Researcher: The target is a secretion system C-terminal sorting domain-containing protein from Bacteroidetes bacterium ADurb.Bin141: MTVYPNPSTGKLNILFAKPIARGTIEIQSILGEKILKQNIYNRSEMVITPENISDGIYFVKVFDGNETLCRKLIIKH

The starting antibody Fv is: VH: EVQLVESGGGLVQPGGSLRLSCAASEITISGYAMRWVRQAPGKGLEWVSDITPSGNTRYADSVKGRFSISRDNSKNTMYLQMSDLRAEDTAVYYCARLNVRVLYGMDVWGQGTTVTVSS VL: DIQMTQSPASLSASVGDRVTISCQASQDMEQVVNWYQHKPGRAPKLLIFDASRLHTGVPSRFSGSGSGTHFTLTISSLQPEDIATYYCLQFSYTGVTFGGGTKVEIK

In silico complex, binder last:
């Protein structure tokens, strides 16, 4: 999984290594605060712009139906 | 000058309860995550708990179910409610503010308050 | 939960010596690693954040490096005021872990 840009000003492009038929994506702050969670249906990529996201360090967590992949994300406006 | 002041420490018997306060002055806690860190006599620093600006909480396993962190932004104060205290909870308790500009570094600390759990 | 193994537990060095302290994470969770200085009777002080970034007001003889599971704090020329215990700290969404500390003394 690739997340760019990183650092980001808010907009995230997410590329999966293989298409995901059914899964979830979750963004969580490094302090454990949940920012968003969305379902993934038949996609190889997504574009996400979380509302009102503050500067900080986050994790992007993708469940592909079998395993969870995680990437560190830096938001800096 | 002192920007964070802990209070409420003291001597307490095992099984007892104690409430610590961390009052901020000249700085705000609103919009900042806050943390408790303790140091038992002769031991290193240990994370106890933190609380986000929105009130999400995390606890070390050693205190989970016994301690409760909270905040009152209108009073510029963070709290640690400690229950079922044990000898191993004896420590100096520090509060700290986390700063996102230093990637959640604890850049402001209080001077500490001492909790002694003894018969 | 991530454990941080810090070494050495203590060291003794002469003024002007180069000192290196290491910290090993039990696994790579893309954790953030910071370094703190703690002198007896005082509050801890932030030295280094995000492995290598020097906090404002910290002398330039302090530096940090590392990524993944291996992190170091270096004092390029030890000074008498650097007598303290030094802690690495990791944090991730799962929690916060200090290393065991490294006590630095002057010979």
């Amino acid at each position: 999984m690739t997340v760019y840009p990183n650092p980001s000003t808010g907009k995230l492009n997410i590329l999966f290594a293989k298409p995901i038929a059914r899964g979830t994506i979750e963004i969580q702050s490094i302090l454990g605060e949940k920012i968003l969670k969305q379902n993934i249906y038949n996609r190889s990529e997504m574009v996400i712009t979380p509302e009102n996201i503050s500067d900080g360090i986050y994790f992007v967590k993708v469940f592909d139906g079998n395993e969870t992949l995680c990437r560190k994300l830096i938001i800096k406006h | 000058e002192v920007q964070l002041v802990e209070s409420g420490g003291g001597l307490v018997q095992p099984g007892g309860s104690l409430r610590l306060s961390c009052a901020a002055s000249e700085i705000t806690i609103s919009g900042y995550a806050m943390r408790w860190v303790r140091q038992a006599p002769g031991k290193g620093l240990e994370w106890v708990s933190d609380i986000t600006p929105s009130g999400n909480t995390r606890y070390a396993d050693s205190v989970k179910g016994r301690f409760s962190i909270s905040r009152d932004n209108s009073k510029n104060t963070m709290y640690l409610q400690m229950s079922d205290l044990r000898a191993e909870d004896t420590a100096v308790y520090y509060c700290a503010r986390l700063n996102v500009r230093v990637l959640y570094g604890m850049d402001v600390w209080g001077q500490g308050t001492t909790v002694t759990v003894s018969s | 939960d991530i454990q941080m193994t810090q070494s050495p537990a203590s060291l003794s060095a002469s003024v002007g010596d180069r000192v290196t302290i290491s910290c090993q994470a039990s696994q790579d969770m893309e954790q953030v690693v910071n370094w703190y200085q703690h002198k007896p009777g005082r509050a801890p002080k932030l030295l280094i954040f995000d492995a290598s970034r020097l906090h404002t007001g910290v002398p330039s003889r302090f530096s940090g490096s590392g990524s993944g599971t291996h992190f170091t704090l270096t004092i390029s020329s030890l000074q008498p005021e650097d007598i303290a215990t030094y802690y690495c700290l990791q944090f991730s969404y799962t929690g916060v872990t200090f290393g065991g500390g490294t006590k630095v003394e002057i010979k």

Where do they meet?

Modeller: Heavy Y104 lies across target I30, L31, G56 and I57, a largely hydrophobic patch. Heavy CDR2 meets target L31 and E33, while the light chain reaches target I30, F59 and K72. Numbering is sequential along each chain, and residues without "heavy" or "light" are the target's. All structures and binding effects here are computed, not measured.

Researcher: Is the first trial, heavy Y104→L, better, worse or a tie?

Modeller: Worse, by prediction. The tyrosine spans the hydrophobic patch, and with leucine no reliable pose emerges, suggesting that the broad ring matters. The start remains the parent, meaning the best design so far.

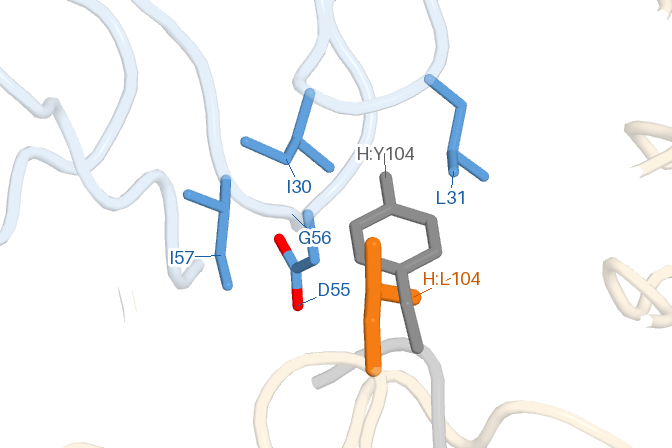
Heavy Y104→L beside target I30, L31 and I57, with the old side chain gray, the new one orange and target residues blue. In every panel, a dashed line is a polar contact in that particular model; the description keeps to bonds found in a majority of the models.

Researcher: How does predicted affinity change with heavy N56→F?

Modeller: It rises sharply. Asparagine rests against E33 alone, whereas phenylalanine also covers G32. Glycine leaves the loop backbone accessible, which probably suits a flat ring. Heavy T52 loses E33 and heavy L98 loses L31, yet this becomes the parent.

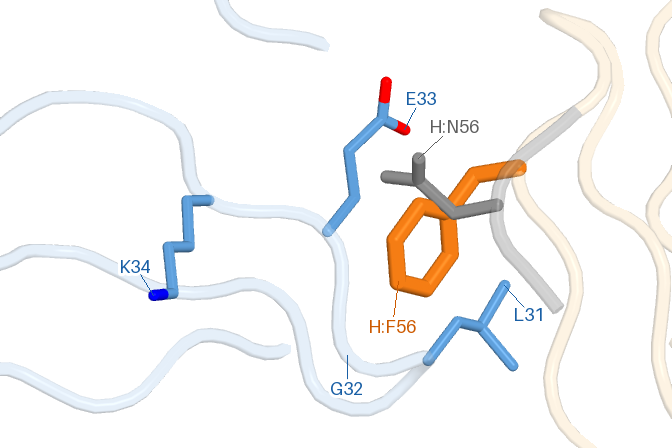
Heavy N56→F beside target G32 and E33.

Researcher: True or false: combining heavy R58→D, light F91→M and light Y93→W loosens binding.

Modeller: False; predicted binding tightens. Light W93 keeps the tyrosine's contacts with Q28, F59 and K61, adding E26 and a backbone hydrogen bond to Q28. Light M91 stays on I30, while heavy D58 gives up arginine's hydrogen bond to the L31 backbone. The larger ring may help, but no replacement is isolated. All three carry forward.

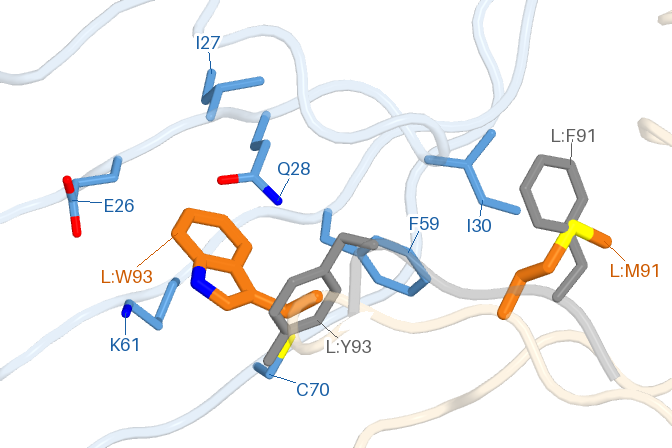
Light Y93→W and F91→M beside target E26, Q28, I30 and F59.

Researcher: What do heavy F56→T, light D50→Y and light S92→I together do to binding?

Modeller: It is predicted to become much weaker, with no dependable pose. The ring over G32 goes, as does light D50's salt bridge to K72, and bulk arrives where light S92 only grazes I30 and F59. Any of these could contribute.

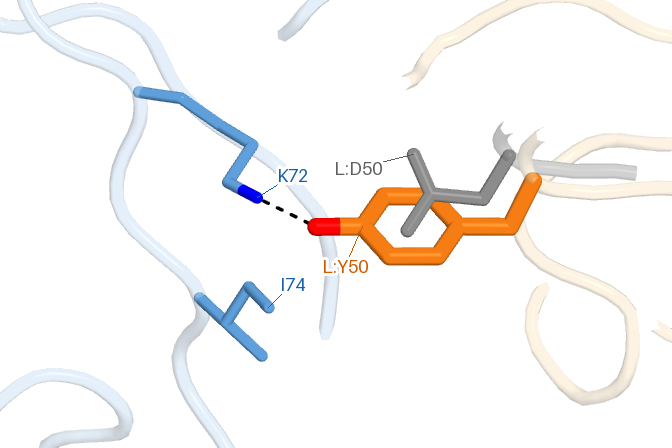
Light D50→Y beside target K72 and I74.

Researcher: Does heavy L103→H leave affinity intact?

Modeller: No, predicted affinity drops. Leucine leans on I57, while the more polar histidine finds no lasting contact. Heavy S54 gains a hydrogen bond to E33, apparently too little compensation.

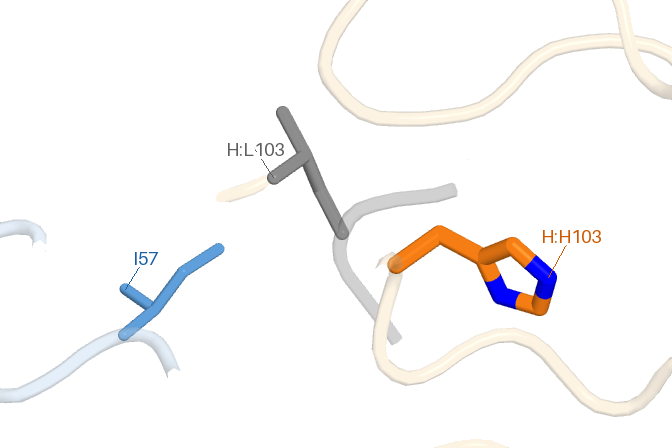
Heavy L103→H beside target I57.

Researcher: How does a variant with heavy A33→P, heavy D58→L and light V32→I bind compared with the parent?

Modeller: Far more weakly, in the model. Both heavy replacements settle against L31, previously just brushed, and light I32 adds K72 to valine's I30 and I57. However, light W93 loses E26 and Q28, and light M29 loses C70. Added bulk may shift the light chain out of position.

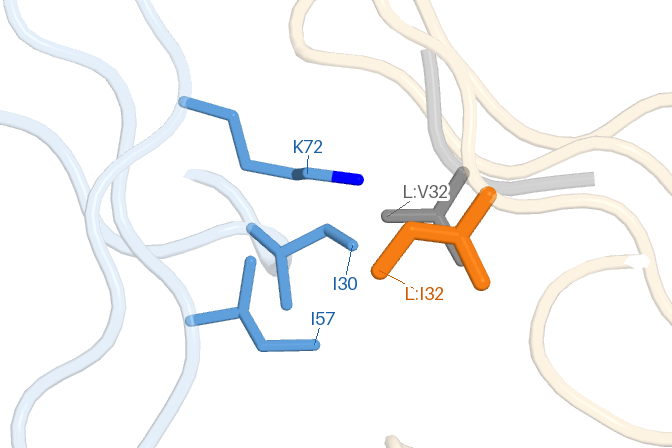
Light V32→I beside target I30, I57 and K72.

Researcher: Better, worse or a tie for heavy D50→P, heavy L103→G and light S92→L?

Modeller: Much worse, by prediction, and the pose is uncertain. Glycine removes the side chain resting on I57. The other two positions hardly touch the target in the parent, though proline could distort the backbone. The causes cannot be separated.

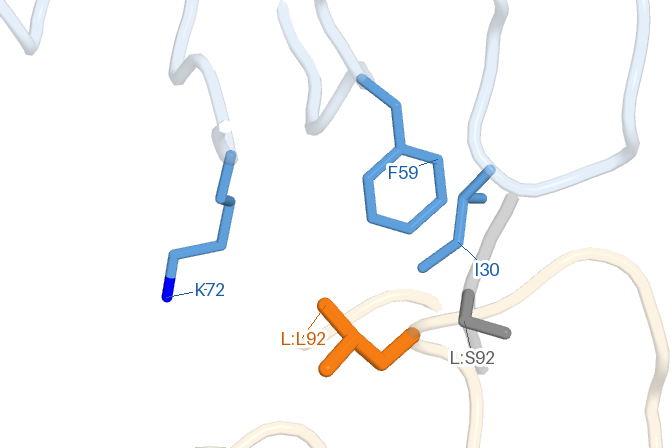
Light S92→L beside target I30, F59 and K72.

Researcher: What happens to predicted affinity with heavy T52→A, heavy R101→E and heavy L103→Y?

Modeller: It rises. Heavy Y103 keeps I57 and reaches I74, plausibly covering more hydrophobic surface. Heavy A52 only skims L31, where threonine packs, and heavy 101 has no stable contact either way. Heavy S54 also gains a hydrogen bond to E33. Credit belongs to the set, which makes the new parent.

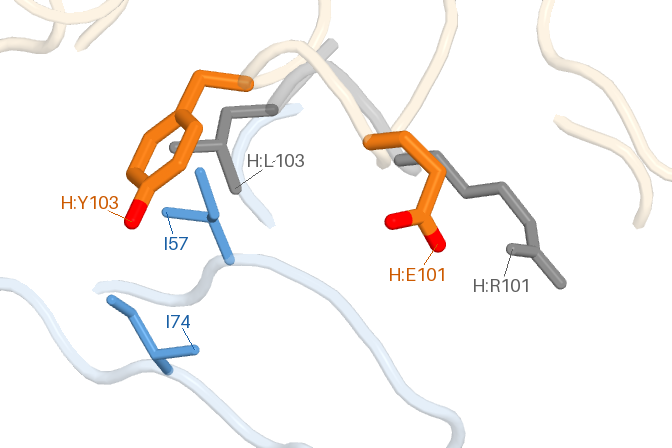
Heavy L103→Y and R101→E, shown with target I57 and I74.

Researcher: True or false: the heavy F56→R variant binds less tightly than the parent.

Modeller: True, as modelled. Arginine still touches E33 but leaves G32, and no salt bridge appears despite the opposite charges. Covering this loop with a ring seems more useful than offering it a positive charge.

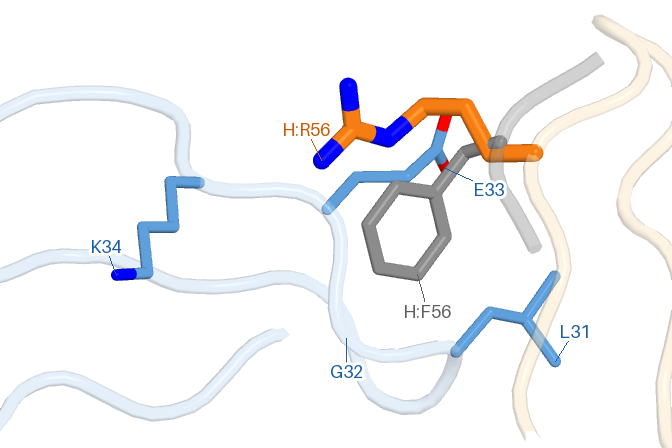
Heavy F56→R beside target G32 and E33.

Researcher: What consequence does light V32→H have?

Modeller: Predicted binding becomes far weaker. Valine nestles against I30 and I57; histidine leaves both and merely grazes F59 and K72. Contacts rearrange elsewhere, with heavy V100 gaining G56 but heavy Y103 losing I74. A larger, polar ring appears to fit poorly between the isoleucines.

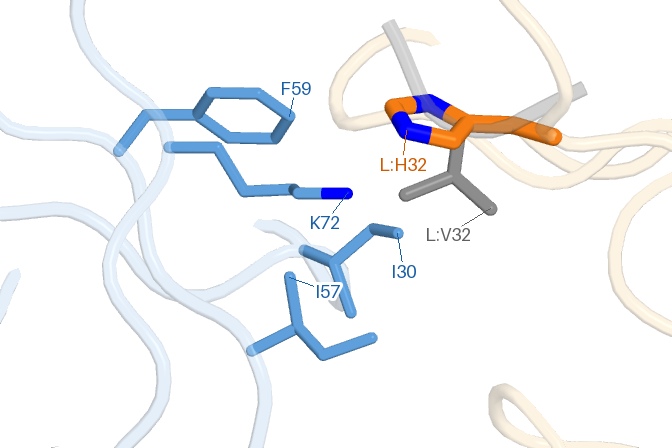
Light V32→H beside target I30, I57, F59 and K72.

Researcher: Does affinity stay intact with heavy S54→D, heavy Y103→E and light M91→W?

Modeller: No, computed affinity drops steeply. Heavy D54 trades a hydrogen bond to E33 for likely charge repulsion, and heavy E103 keeps I57 but loses I74. Light W91 adds L31 to its I30 contact, while light V32 loses I30. Each could share the blame.

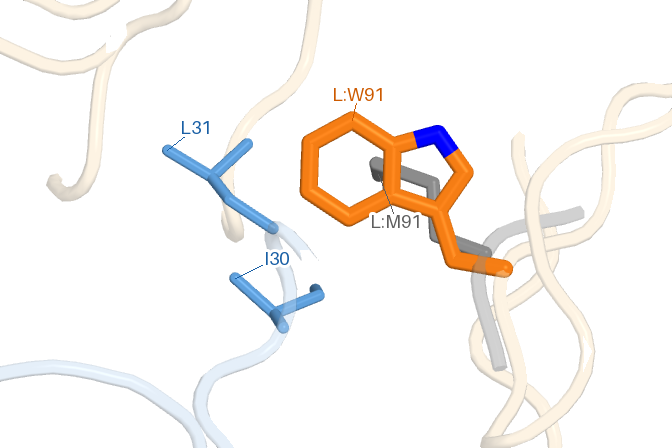
Light M91→W beside target I30 and L31.

Researcher: How does binding compare with the parent after heavy S54→R, heavy F56→N and light E30→L?

Modeller: It is predicted to be weaker. Heavy 54 switches its hydrogen bond from E33 to the target's N52 backbone, and heavy N56 loses G32. Light L30 touches F59, C70, R71 and K72 but lacks glutamate's hydrogen bond to the K72 backbone. Light D50's salt bridge also goes, and a new one between heavy E101 and K76 apparently cannot offset the losses.

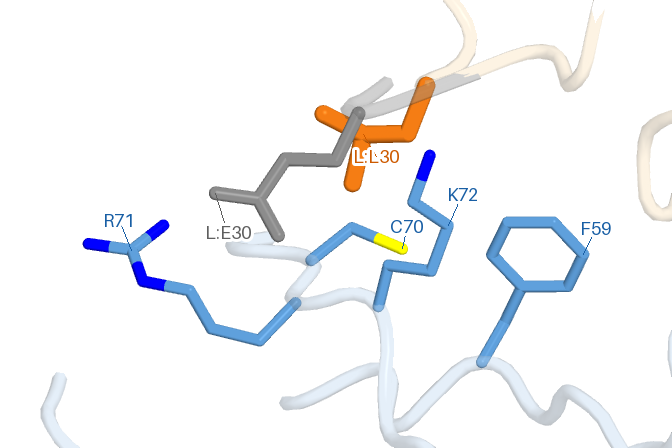
Light E30→L beside target F59, C70, R71 and K72.

Researcher: Is the trial of heavy F56→H, heavy Y104→F and light S92→Y better, worse or tied?

Modeller: Far worse, by prediction. The ring over G32 turns more polar, the ring on the central patch loses its hydroxyl, and a small serine near I30 and F59 becomes bulky. Without a trustworthy pose, contacts cannot say which matters.

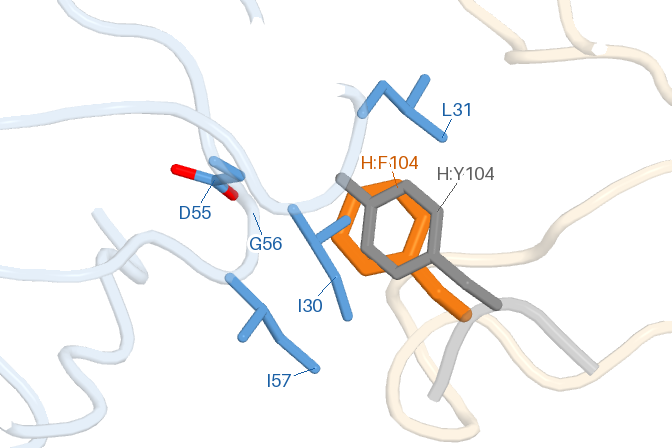
Heavy Y104→F beside target I30, L31, G56 and I57.

Researcher: How does predicted affinity respond to light W93→S?

Modeller: It holds about steady. Serine loses the ring's packing against E26, I27 and Q28, but retains F59, K61 and the backbone hydrogen bond to Q28. The large ring therefore looks dispensable, which cautions against crediting it for the earlier gain. The parent keeps tryptophan.

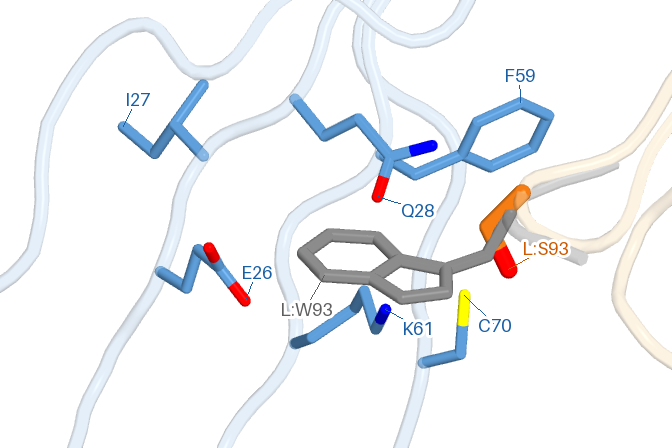
Light W93→S beside target E26, Q28, F59 and K61.

Researcher: True or false: heavy S54→N weakens binding.

Modeller: False; modelled binding is roughly equal. Asparagine, also neutral and polar, hydrogen-bonds to E33 as serine does. Serine stays.

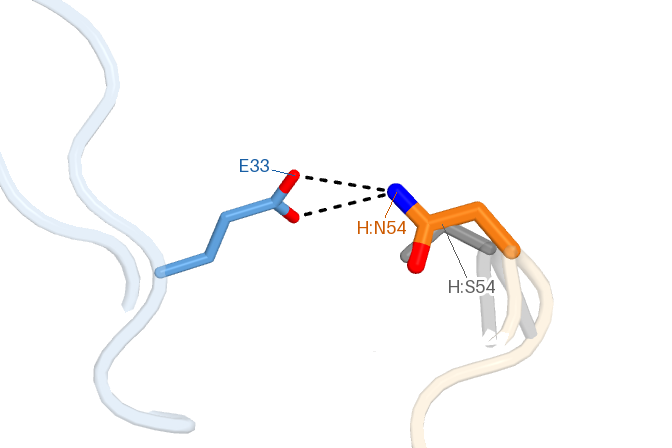
Heavy S54→N beside target E33.

Researcher: What follows from heavy A33→I, heavy A52→M and light D50→W?

Modeller: Much weaker predicted binding, with no settled pose. Both alanines sit at the edge of L31, so larger side chains may crowd that loop, and tryptophan cannot keep the salt bridge to K72. Neither explanation is tested alone.

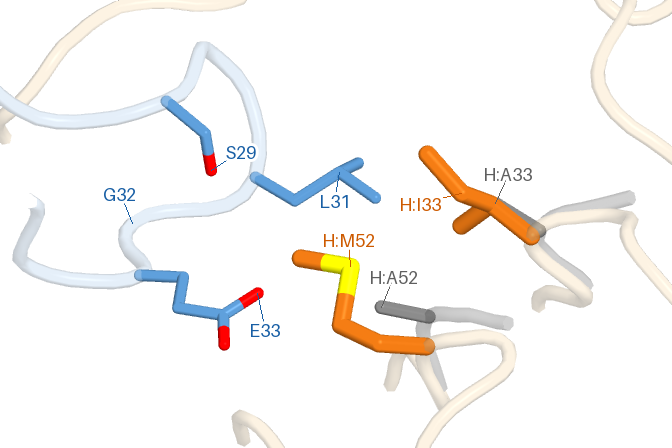
Heavy A52→M and A33→I, laid onto the parent's pose, beside target L31, G32 and E33.

Researcher: Does heavy S54→R alone leave affinity intact?

Modeller: Yes, predicted affinity is essentially intact. Arginine drops the hydrogen bond to E33 and finds no steady partner, while heavy A33 and heavy D50 gain contact with L31. That bond seems expendable or compensated. The parent is unchanged.

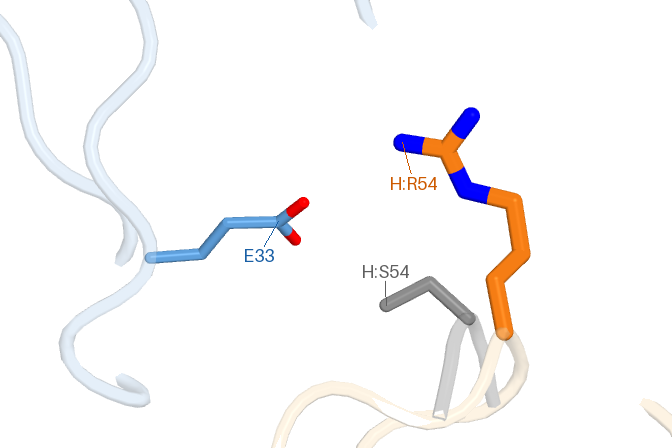
Heavy S54→R beside target E33.

Researcher: Which design is best overall?

Modeller: The one carrying heavy T52→A, N56→F, R58→D, R101→E and L103→Y with light F91→M and Y93→W. It has a confidently modelled interface and is predicted to bind far better than the start: VH: EVQLVESGGGLVQPGGSLRLSCAASEITISGYAMRWVRQAPGKGLEWVSDIAPSGFTDYADSVKGRFSISRDNSKNTMYLQMSDLRAEDTAVYYCARLNVEVYYGMDVWGQGTTVTVSS VL: DIQMTQSPASLSASVGDRVTISCQASQDMEQVVNWYQHKPGRAPKLLIFDASRLHTGVPSRFSGSGSGTHFTLTISSLQPEDIATYYCLQMSWTGVTFGGGTKVEIK

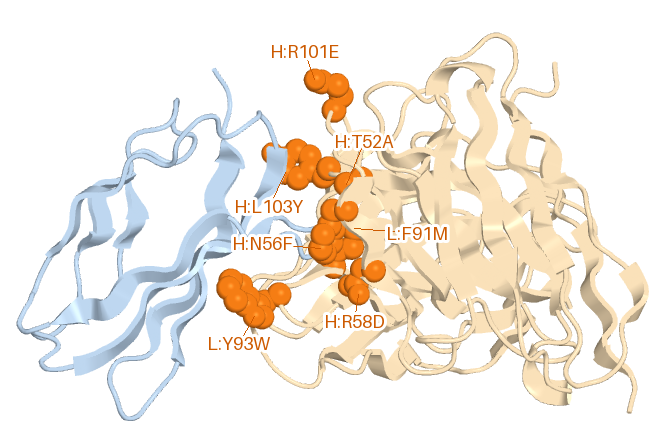
The final complex, target pale blue and binder pale orange, with side chains that differ from the start as orange spheres.

Researcher: What does this target want from a binder?

Modeller: The predictions favor aromatic cover: phenylalanine at heavy 56 over G32 and E33, tyrosine at heavy 104 across the central patch and, less certainly, tyrosine at heavy 103 on I57 and I74. They favor compact valine at light 32 against I30 and I57. Acidic light E30 and light D50 appear worth keeping near K72, though that evidence comes from combined replacements. Heavy 54 and light 93 are more tolerant.

The predictions argue against histidine at heavy 103 or light 32, and against removing the rings at heavy 56 and 104. More tentatively, they discourage an acid at heavy 54 beside E33, and extra bulk at heavy 33, heavy 52 or light 92.